Mutating a helical minibinder against a clostridial FeoC domain protein

The starting design is a 67-residue minibinder that lays two of its three helices against a transcriptional regulator HTH-type FeoC domain-containing protein from Clostridium. Nothing here rests on binding measurements; every structure and effect is a prediction.

Target sequence: MLSKLLEGLEKALKNYKIKLTDNQIQSLSEILDFYSGGVIPMRTVRRELNLSMDETEDLMIYLETKGILKSAYKVYCPDKSECIREEIYDDVRDIPKAHCDKCDERCIYLKNIIVVFKVV

Starting binder sequence: MSKAELLKKLLIIQRLIEVAEEVGTEEQVEAVFDGYQEIMEDVYDNGNTSEETLDELISFIVDIITQ

Predicted complex (target, then binder):
Amino acid sequence: MLSKLLEGLEKALKNYKIKLTDNQIQSLSEILDFYSGGVIPMRTVRRELNLSMDETEDLMIYLETKGILKSAYKVYCPDKSECIREEIYDDVRDIPKAHCDKCDERCIYLKNIIVVFKVV
Amino acid sequence: MSKAELLKKLLIIQRLIEVAEEVGTEEQVEAVFDGYQEIMEDVYDNGNTSEETLDELISFIVDIITQ
Repeated sequence: MLSKLLEGLEKALKNYKIKLTDNQIQSLSEILDFYSGGVIPMRTVRRELNLSMDETEDLMIYLETKGILKSAYKVYCPDKSECIREEIYDDVRDIPKAHCDKCDERCIYLKNIIVVFKVV
Repeated sequence: MSKAELLKKLLIIQRLIEVAEEVGTEEQVEAVFDGYQEIMEDVYDNGNTSEETLDELISFIVDIITQ
């Protein structure tokens, strides 16, 4: 599985605007394998590949256009002391607009929505 | 606007909000969230992904936090 993932990454990155080193591509393949089926933290990719945040964002988006990652929307309640719900939605239209009844502040789901990337 | 461009603008907005929360006054942070809420309701409710709308939000946040 890891060798197939690495080959797929090398193929996908052949035409990418930034030439990643063999070590960076290897690290990326290991991160993707570790987070397979789940959310890959951009911070981990940034740190392990030694990229700027801007470069990391561009890379994550590029991998999404190649079908290696899929964007999704993570919703969380800002008052975590009262509400521990964190939910991930594949489509922005699936996000509930109803206010969470556990928050004593107006839980504005729209401001608590962040883009995340899932490993396909 | 392509999906890739949309995702980049959303990530930029997310990053700007994080900066505002870190370095802004309570008044600045409140202003940022009020503007964000107003514009992003249209994006999320109607699928309105116009480049102009998101660029206006980015400029709005930058203006608030760089004053």

The binder's first helix sets leucines against the target's Ile61, Val115 and Phe117, and basic side chains against its acidic Asp54, Glu57, Asp58 and Glu64. The second helix covers the target's Val92, Lys97, Leu110 and Lys111. Each trial mutates the parent, meaning the best binder so far.

Trial 1 puts asparagine in place of Leu11, which packs against target Glu57, Ile61, Val115 and Phe117, and glutamate in place of Asp45, which pairs with target Lys97. The predicted loss is large, and no reliable binding mode emerges. Glutamate keeps the charge, so a polar amide in a greasy site is the likelier culprit.

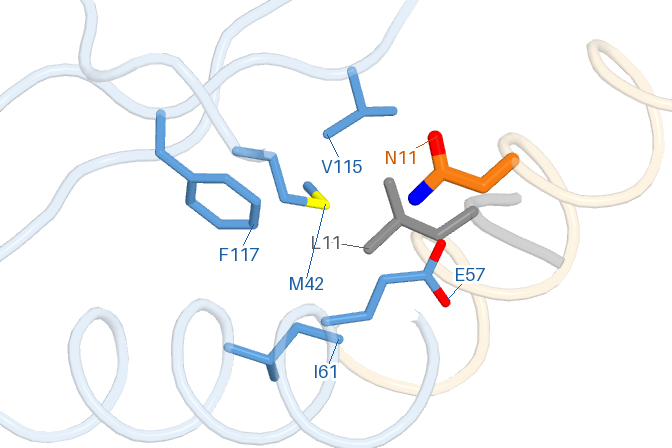
Asparagine in place of Leu11 near target Ile61, Val115 and Phe117, with the old side chain gray, the new one orange and target residues blue. In every panel, a dashed line is a polar contact in that particular model; the text follows the consensus of the predictions, so the two can differ.

Trial 2 places methionine at Leu11, in that same site, and phenylalanine at Arg15, which touches target Met53 and forms a salt bridge with Glu57. The predicted effect is strongly negative, leaving the binder's placement uncertain. Phenylalanine cannot pair with an acid, and flexible methionine may fit less snugly than leucine.

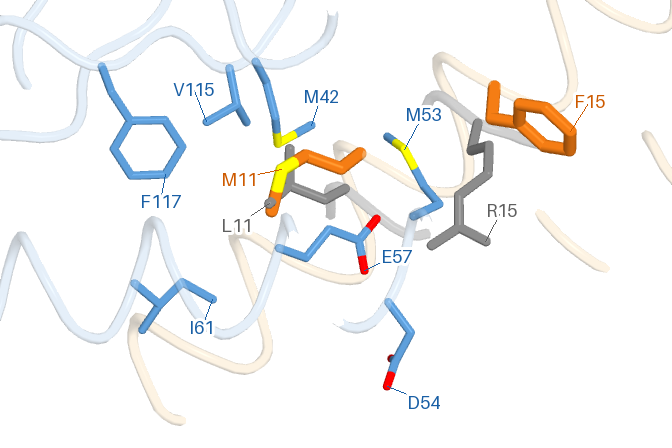
Methionine at 11 and phenylalanine at 15, with target Met53, Glu57 and Ile61.

Trial 3 has histidine in place of Arg15, the partner of target Glu57, and aspartate in place of Gly47, a loop residue grazing target Arg93. The pair is expected to hurt, and the model finds no dependable arrangement. Histidine, shorter and mostly neutral, probably cannot sustain the salt bridge.

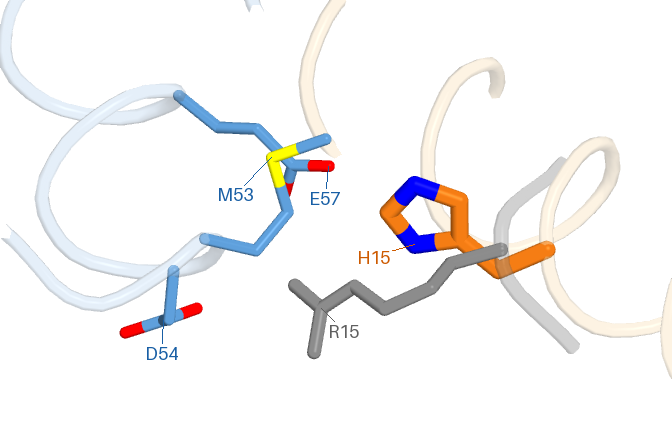
Histidine in place of Arg15, beside target Met53, Asp54 and Glu57.

In trial 4, phenylalanine replaces Leu7, which rests on target Ile61 and Ser71, and glycine replaces Asp45, the partner of target Lys97. The variant is far inferior by the score and docks without confidence. The ring may crowd the interface, while glycine removes a charge and tends to loosen helices.

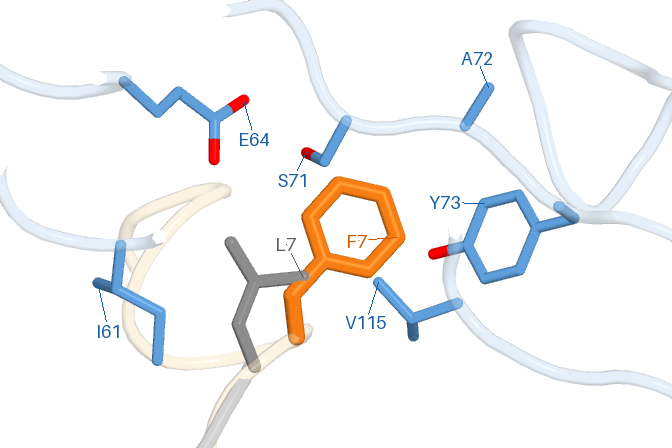
Phenylalanine in place of Leu7, near target Ile61, Ser71 and Val115.

Trial 5 puts methionine in place of Lys8 and phenylalanine in place of Tyr44. The lysine bridges target Asp54, Glu57 and Asp58, hydrogen-bonds to the Asp54 backbone and touches Ile61; the tyrosine lies on target Val92, Leu110 and Ile113. A predicted loss follows. Met8 retains only Ile61 and Phe44 only Val92, so lost charge pairing and thinner packing may both contribute.

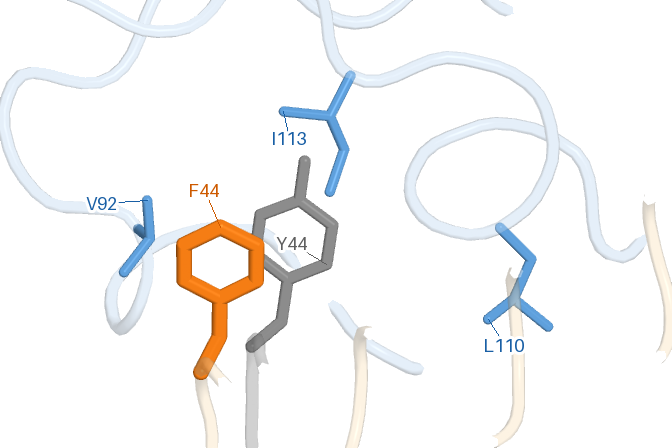
Phenylalanine in place of Tyr44, with target Val92, Leu110 and Ile113.

Trial 6 brings serine in place of Lys3, which pairs with target Glu64, and glutamate in place of Gln37, which lies against target Ile108 and Leu110. This is expected to hurt badly, and no clear complex forms in the model. Losing a salt bridge and setting a charge beside nonpolar residues are both plausible costs.

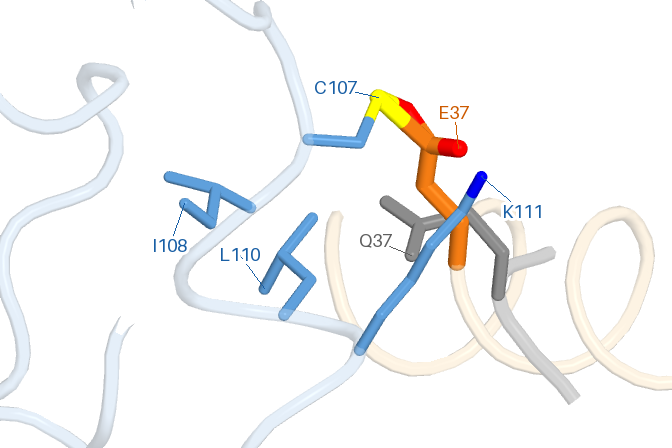
Glutamate in place of Gln37, near target Ile108, Leu110 and Lys111.

Trial 7 exchanges Lys3, the partner of target Glu64, for threonine, and Ala4, which just brushes target Ile61 and Thr65, for leucine. The result is a large predicted loss with no trustworthy placement. The missing charge is again suspect, though leucine may also lack room.

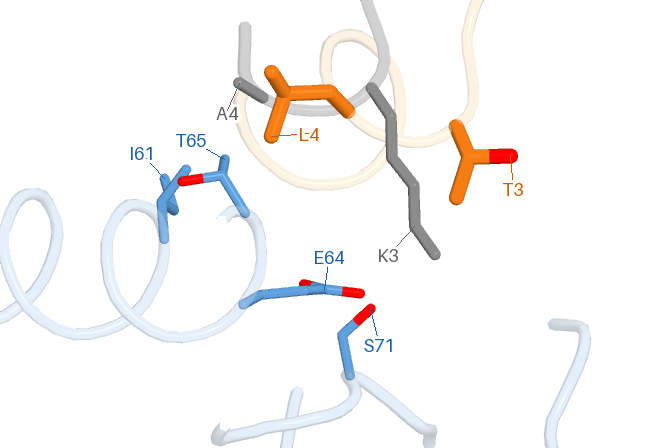
Threonine at 3 and leucine at 4, with target Ile61, Glu64 and Thr65.

Trial 8 puts arginine in place of Lys8, amid the target's acidic cluster, and isoleucine in place of Leu11, over target Val115 and Phe117. The predicted effect is sharply negative, and the docking is unresolved. Charge and hydrophobicity are preserved, which suggests that shape matters at one or both positions.

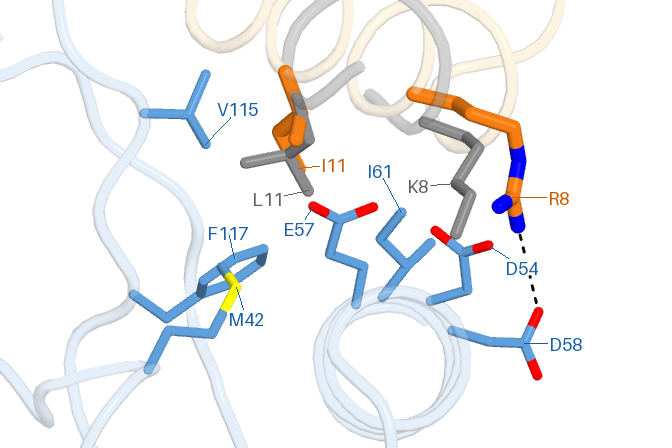
Arginine at 8 and isoleucine at 11, with target Asp54, Glu57, Asp58 and Val115.

Trial 9 combines phenylalanine in place of Arg15, the partner of target Glu57, with glutamate in place of Tyr44, which covers target Val92, Leu110 and Ile113. It is inferior by the score. Phe15 keeps only target Met53, Glu44 touches only Lys97, and the second helix sheds other contacts, probably weakening both sides of the interface. Since Phe15 permits docking here, Met11 may have contributed to the larger loss in trial 2.

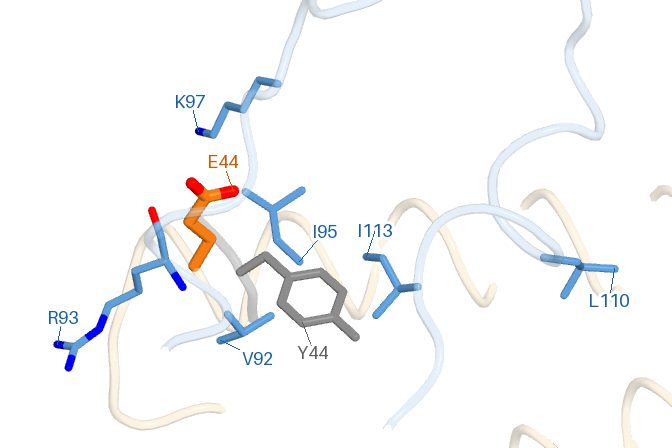
Glutamate in place of Tyr44, among target Val92, Lys97 and Leu110.

Trial 10 has asparagine in place of Gln14, which touches target Ile114 and hydrogen-bonds to the Val115 backbone, and tyrosine in place of Gln37, beside target Ile108 and Leu110. The predicted effect is neutral, so the parent stays. Asn14 bonds to the backbone of target Ile113 and Val115, and Tyr37 lies on Leu110 and Lys111. Binder Tyr36 loses its hydrogen bond to target Leu110, and gains and losses may simply cancel.

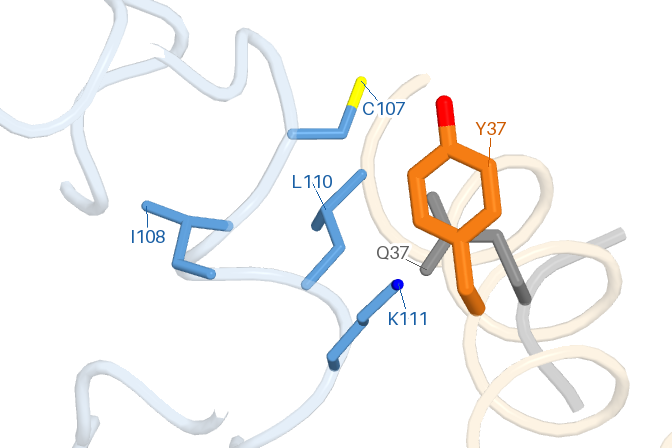
Tyrosine in place of Gln37, near target Ile108, Leu110 and Lys111.

Trial 11 sets methionine in place of Arg15, which bridges to target Glu57, and leucine in place of Gln37, next to target Ile108 and Leu110. The mutations are expected to hurt and yield no convincing complex. Extra hydrophobicity apparently cannot make up for the polar groups removed.

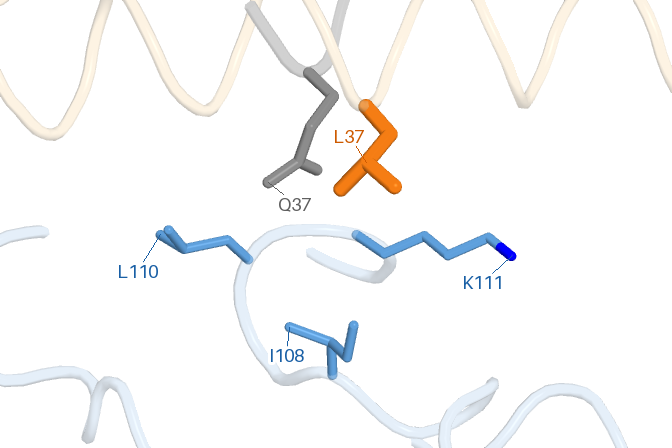
Leucine in place of Gln37, with target Ile108, Leu110 and Lys111.

Trial 12 puts tyrosine in place of Ala4, at the fringe of target Ile61 and Thr65, and glutamine in place of Leu11, against target Ile61, Val115 and Phe117. The predicted loss is large, with no settled binding mode. As in trial 1, an amide probably suits this nonpolar site poorly, though tyrosine's bulk could also interfere.

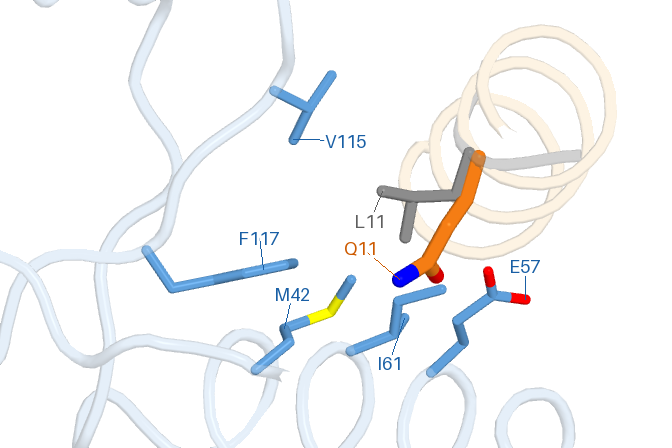
Glutamine in place of Leu11, overlaid on the parent's pose, with target Ile61, Val115 and Phe117.

Trial 13 revisits isoleucine in place of Leu11, in that nonpolar site, now with methionine in place of Asp45, the partner of target Lys97. The predicted effect is negative. Ile11 keeps leucine's neighbors, but binder Lys8 and Gln14 lose their hydrogen bonds to the target backbone, perhaps because the branched side chain shifts the helix. Met45 touches target Lys97 without a salt bridge.

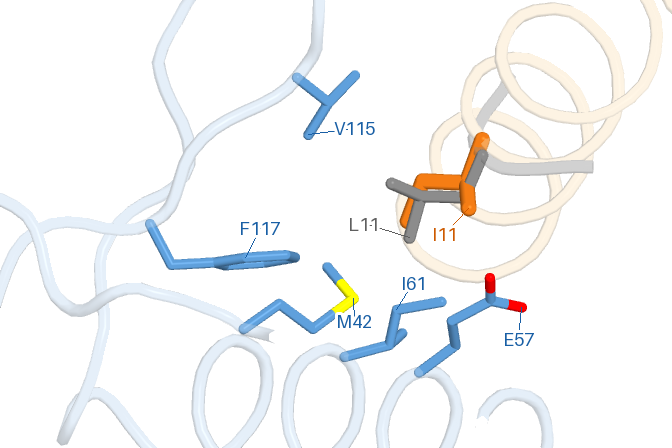
Isoleucine in place of Leu11, with target Ile61, Val115 and Phe117.

Trial 14 introduces lysine in place of Glu21, which has no lasting target contact, and methionine in place of Phe33, which leans on target Lys111. The predicted gain is large, and this variant becomes the parent. Met33 still meets Lys111, while Lys21 makes no stable contact. Binder Asp34 now pairs with target Lys111 and Lys3 hydrogen-bonds to target Ser71, although binder Tyr36 and Gln37 leave target Leu110. Methionine may let the helix settle differently, and lysine may complement the target's acidic face from afar, but neither mutation is tested alone.

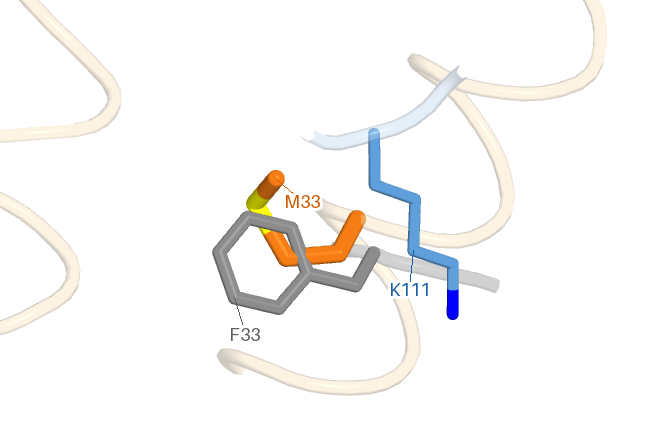
Methionine in place of Phe33, beside target Lys111.

Trial 15 has isoleucine in place of Arg15, which meets target Met53 and Glu57, and methionine in place of Glu18, which has no regular partner. The variant is inferior to the new parent by the score. Ile15 keeps only Met53, and Met18 finds no steady contact, again pointing to the lost salt bridge.

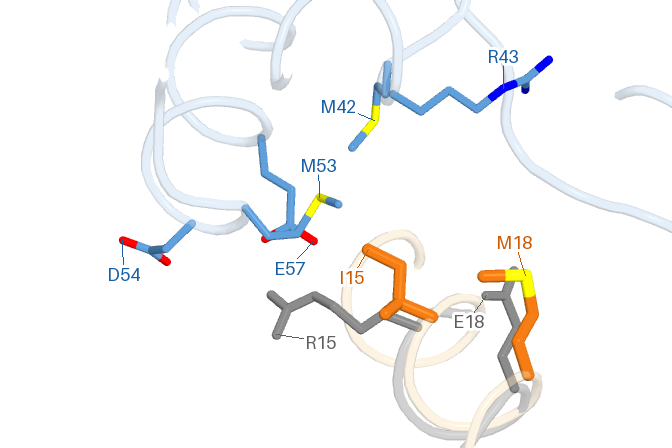
Isoleucine at 15 and methionine at 18, with target Met42, Met53 and Glu57.

Trial 16 puts phenylalanine in place of Leu11, whose nonpolar site now includes target Met42, and lysine in place of Arg15, the partner of target Glu57. The predicted effect is strongly negative. Phe11 loses target Ile61, and Lys15 leaves Met53 while pairing with Asp54 and Glu57, both of which binder Lys8 gives up. The larger ring may displace the helix, or Lys15 may compete for these acids.

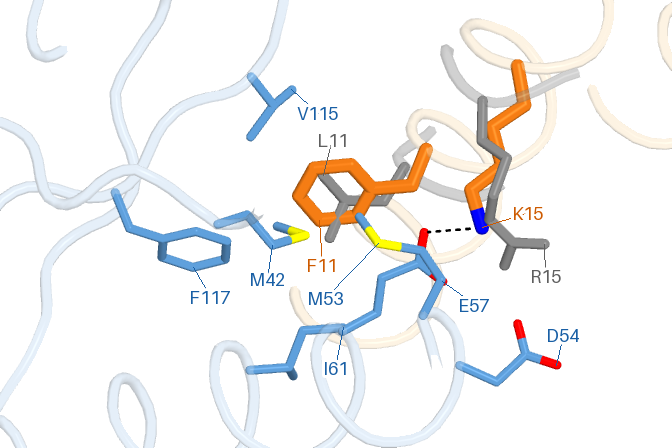
Phenylalanine at 11 and lysine at 15, with target Asp54, Glu57, Ile61 and Phe117.

Trial 17 pairs asparagine in place of Gln14, which contacts target Ile114 and Val115, with serine in place of Thr53, away from the target on the third helix. The combination is expected to help and becomes the parent. Asn14 keeps the Ile114 contact and the hydrogen bond to the Val115 backbone, while binder Met40 and Val43 gain target Val92. The shorter amide may let the helices seat better, but it also appeared in the neutral trial 10, so the credit remains uncertain.

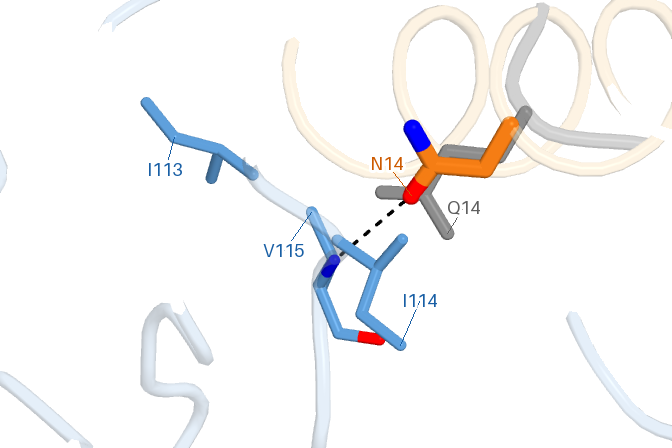
Asparagine in place of Gln14, along target Ile113, Ile114 and Val115.

Trial 18 places valine at Asn14, which bonds to the target's Val115 backbone, and aspartate at Met33, which rests on target Lys111. A predicted loss results. Asp33 gains a salt bridge with Lys111, but Val14 cannot make the hydrogen bond, and binder Met40 and Val43 leave target Val92. These losses seem to outweigh the new charge pair.

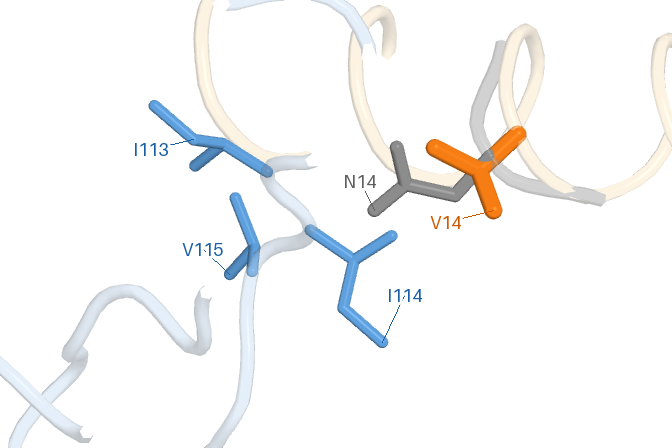
Valine in place of Asn14, along target Ile113, Ile114 and Val115.

Trial 19 has aspartate in place of Lys8, which bridges target Asp54, Glu57 and Asp58, and arginine in place of Lys21, now skimming target Tyr76. The change is expected to hurt. Arg21 remains peripheral, while Asp8 keeps only target Ile61 and is probably repelled by the surrounding acids.

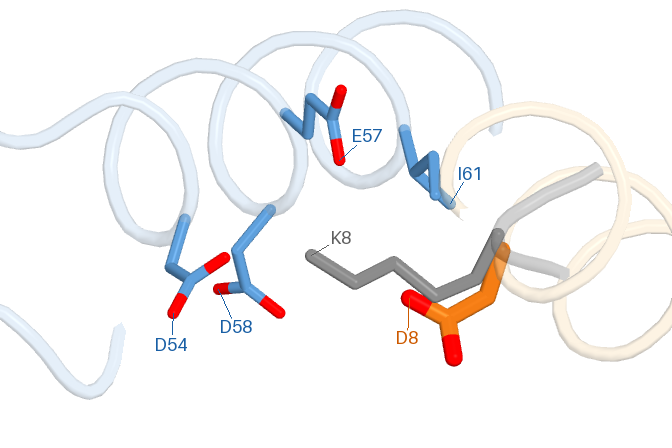
Aspartate in place of Lys8, facing target Asp54, Glu57, Asp58 and Ile61.

The best design is that of trial 17, carrying Asn14, Lys21, Met33 and Ser53. It is far superior to the start by the score, and its interface is predicted with confidence.

Final binder sequence: MSKAELLKKLLIINRLIEVAKEVGTEEQVEAVMDGYQEIMEDVYDNGNTSEESLDELISFIVDIITQ

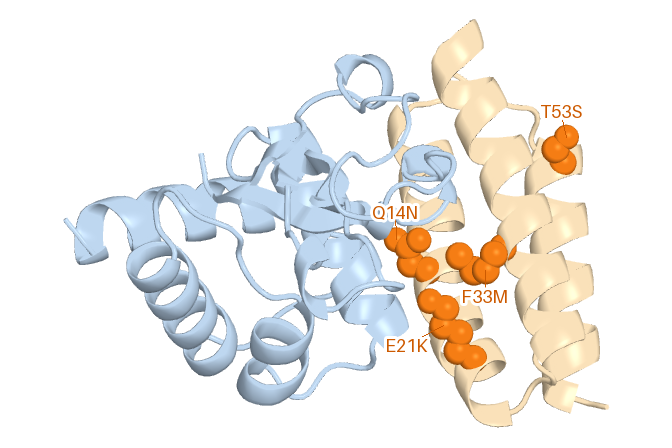
The final complex, with the target pale blue, the binder pale orange and side chains differing from the start as orange spheres.

The predictions favor leucines at binder positions 7 and 11 over the target's nonpolar patch around Ile61, flanked by Lys3, Lys8 and Arg15 to meet its acids. Position 14 appears to need an amide that bonds to the target's Val115 backbone. On the second helix, the favored design sets Met33 against target Lys111, Met40, Val43 and Tyr44 over target Val92, and Asp45 opposite target Lys97. Because mutations came in pairs, individual preferences remain inferences, but the pattern argues against removing these salt bridges, adding bulk at positions 4 and 7, or replacing Leu11, even with a similar side chain.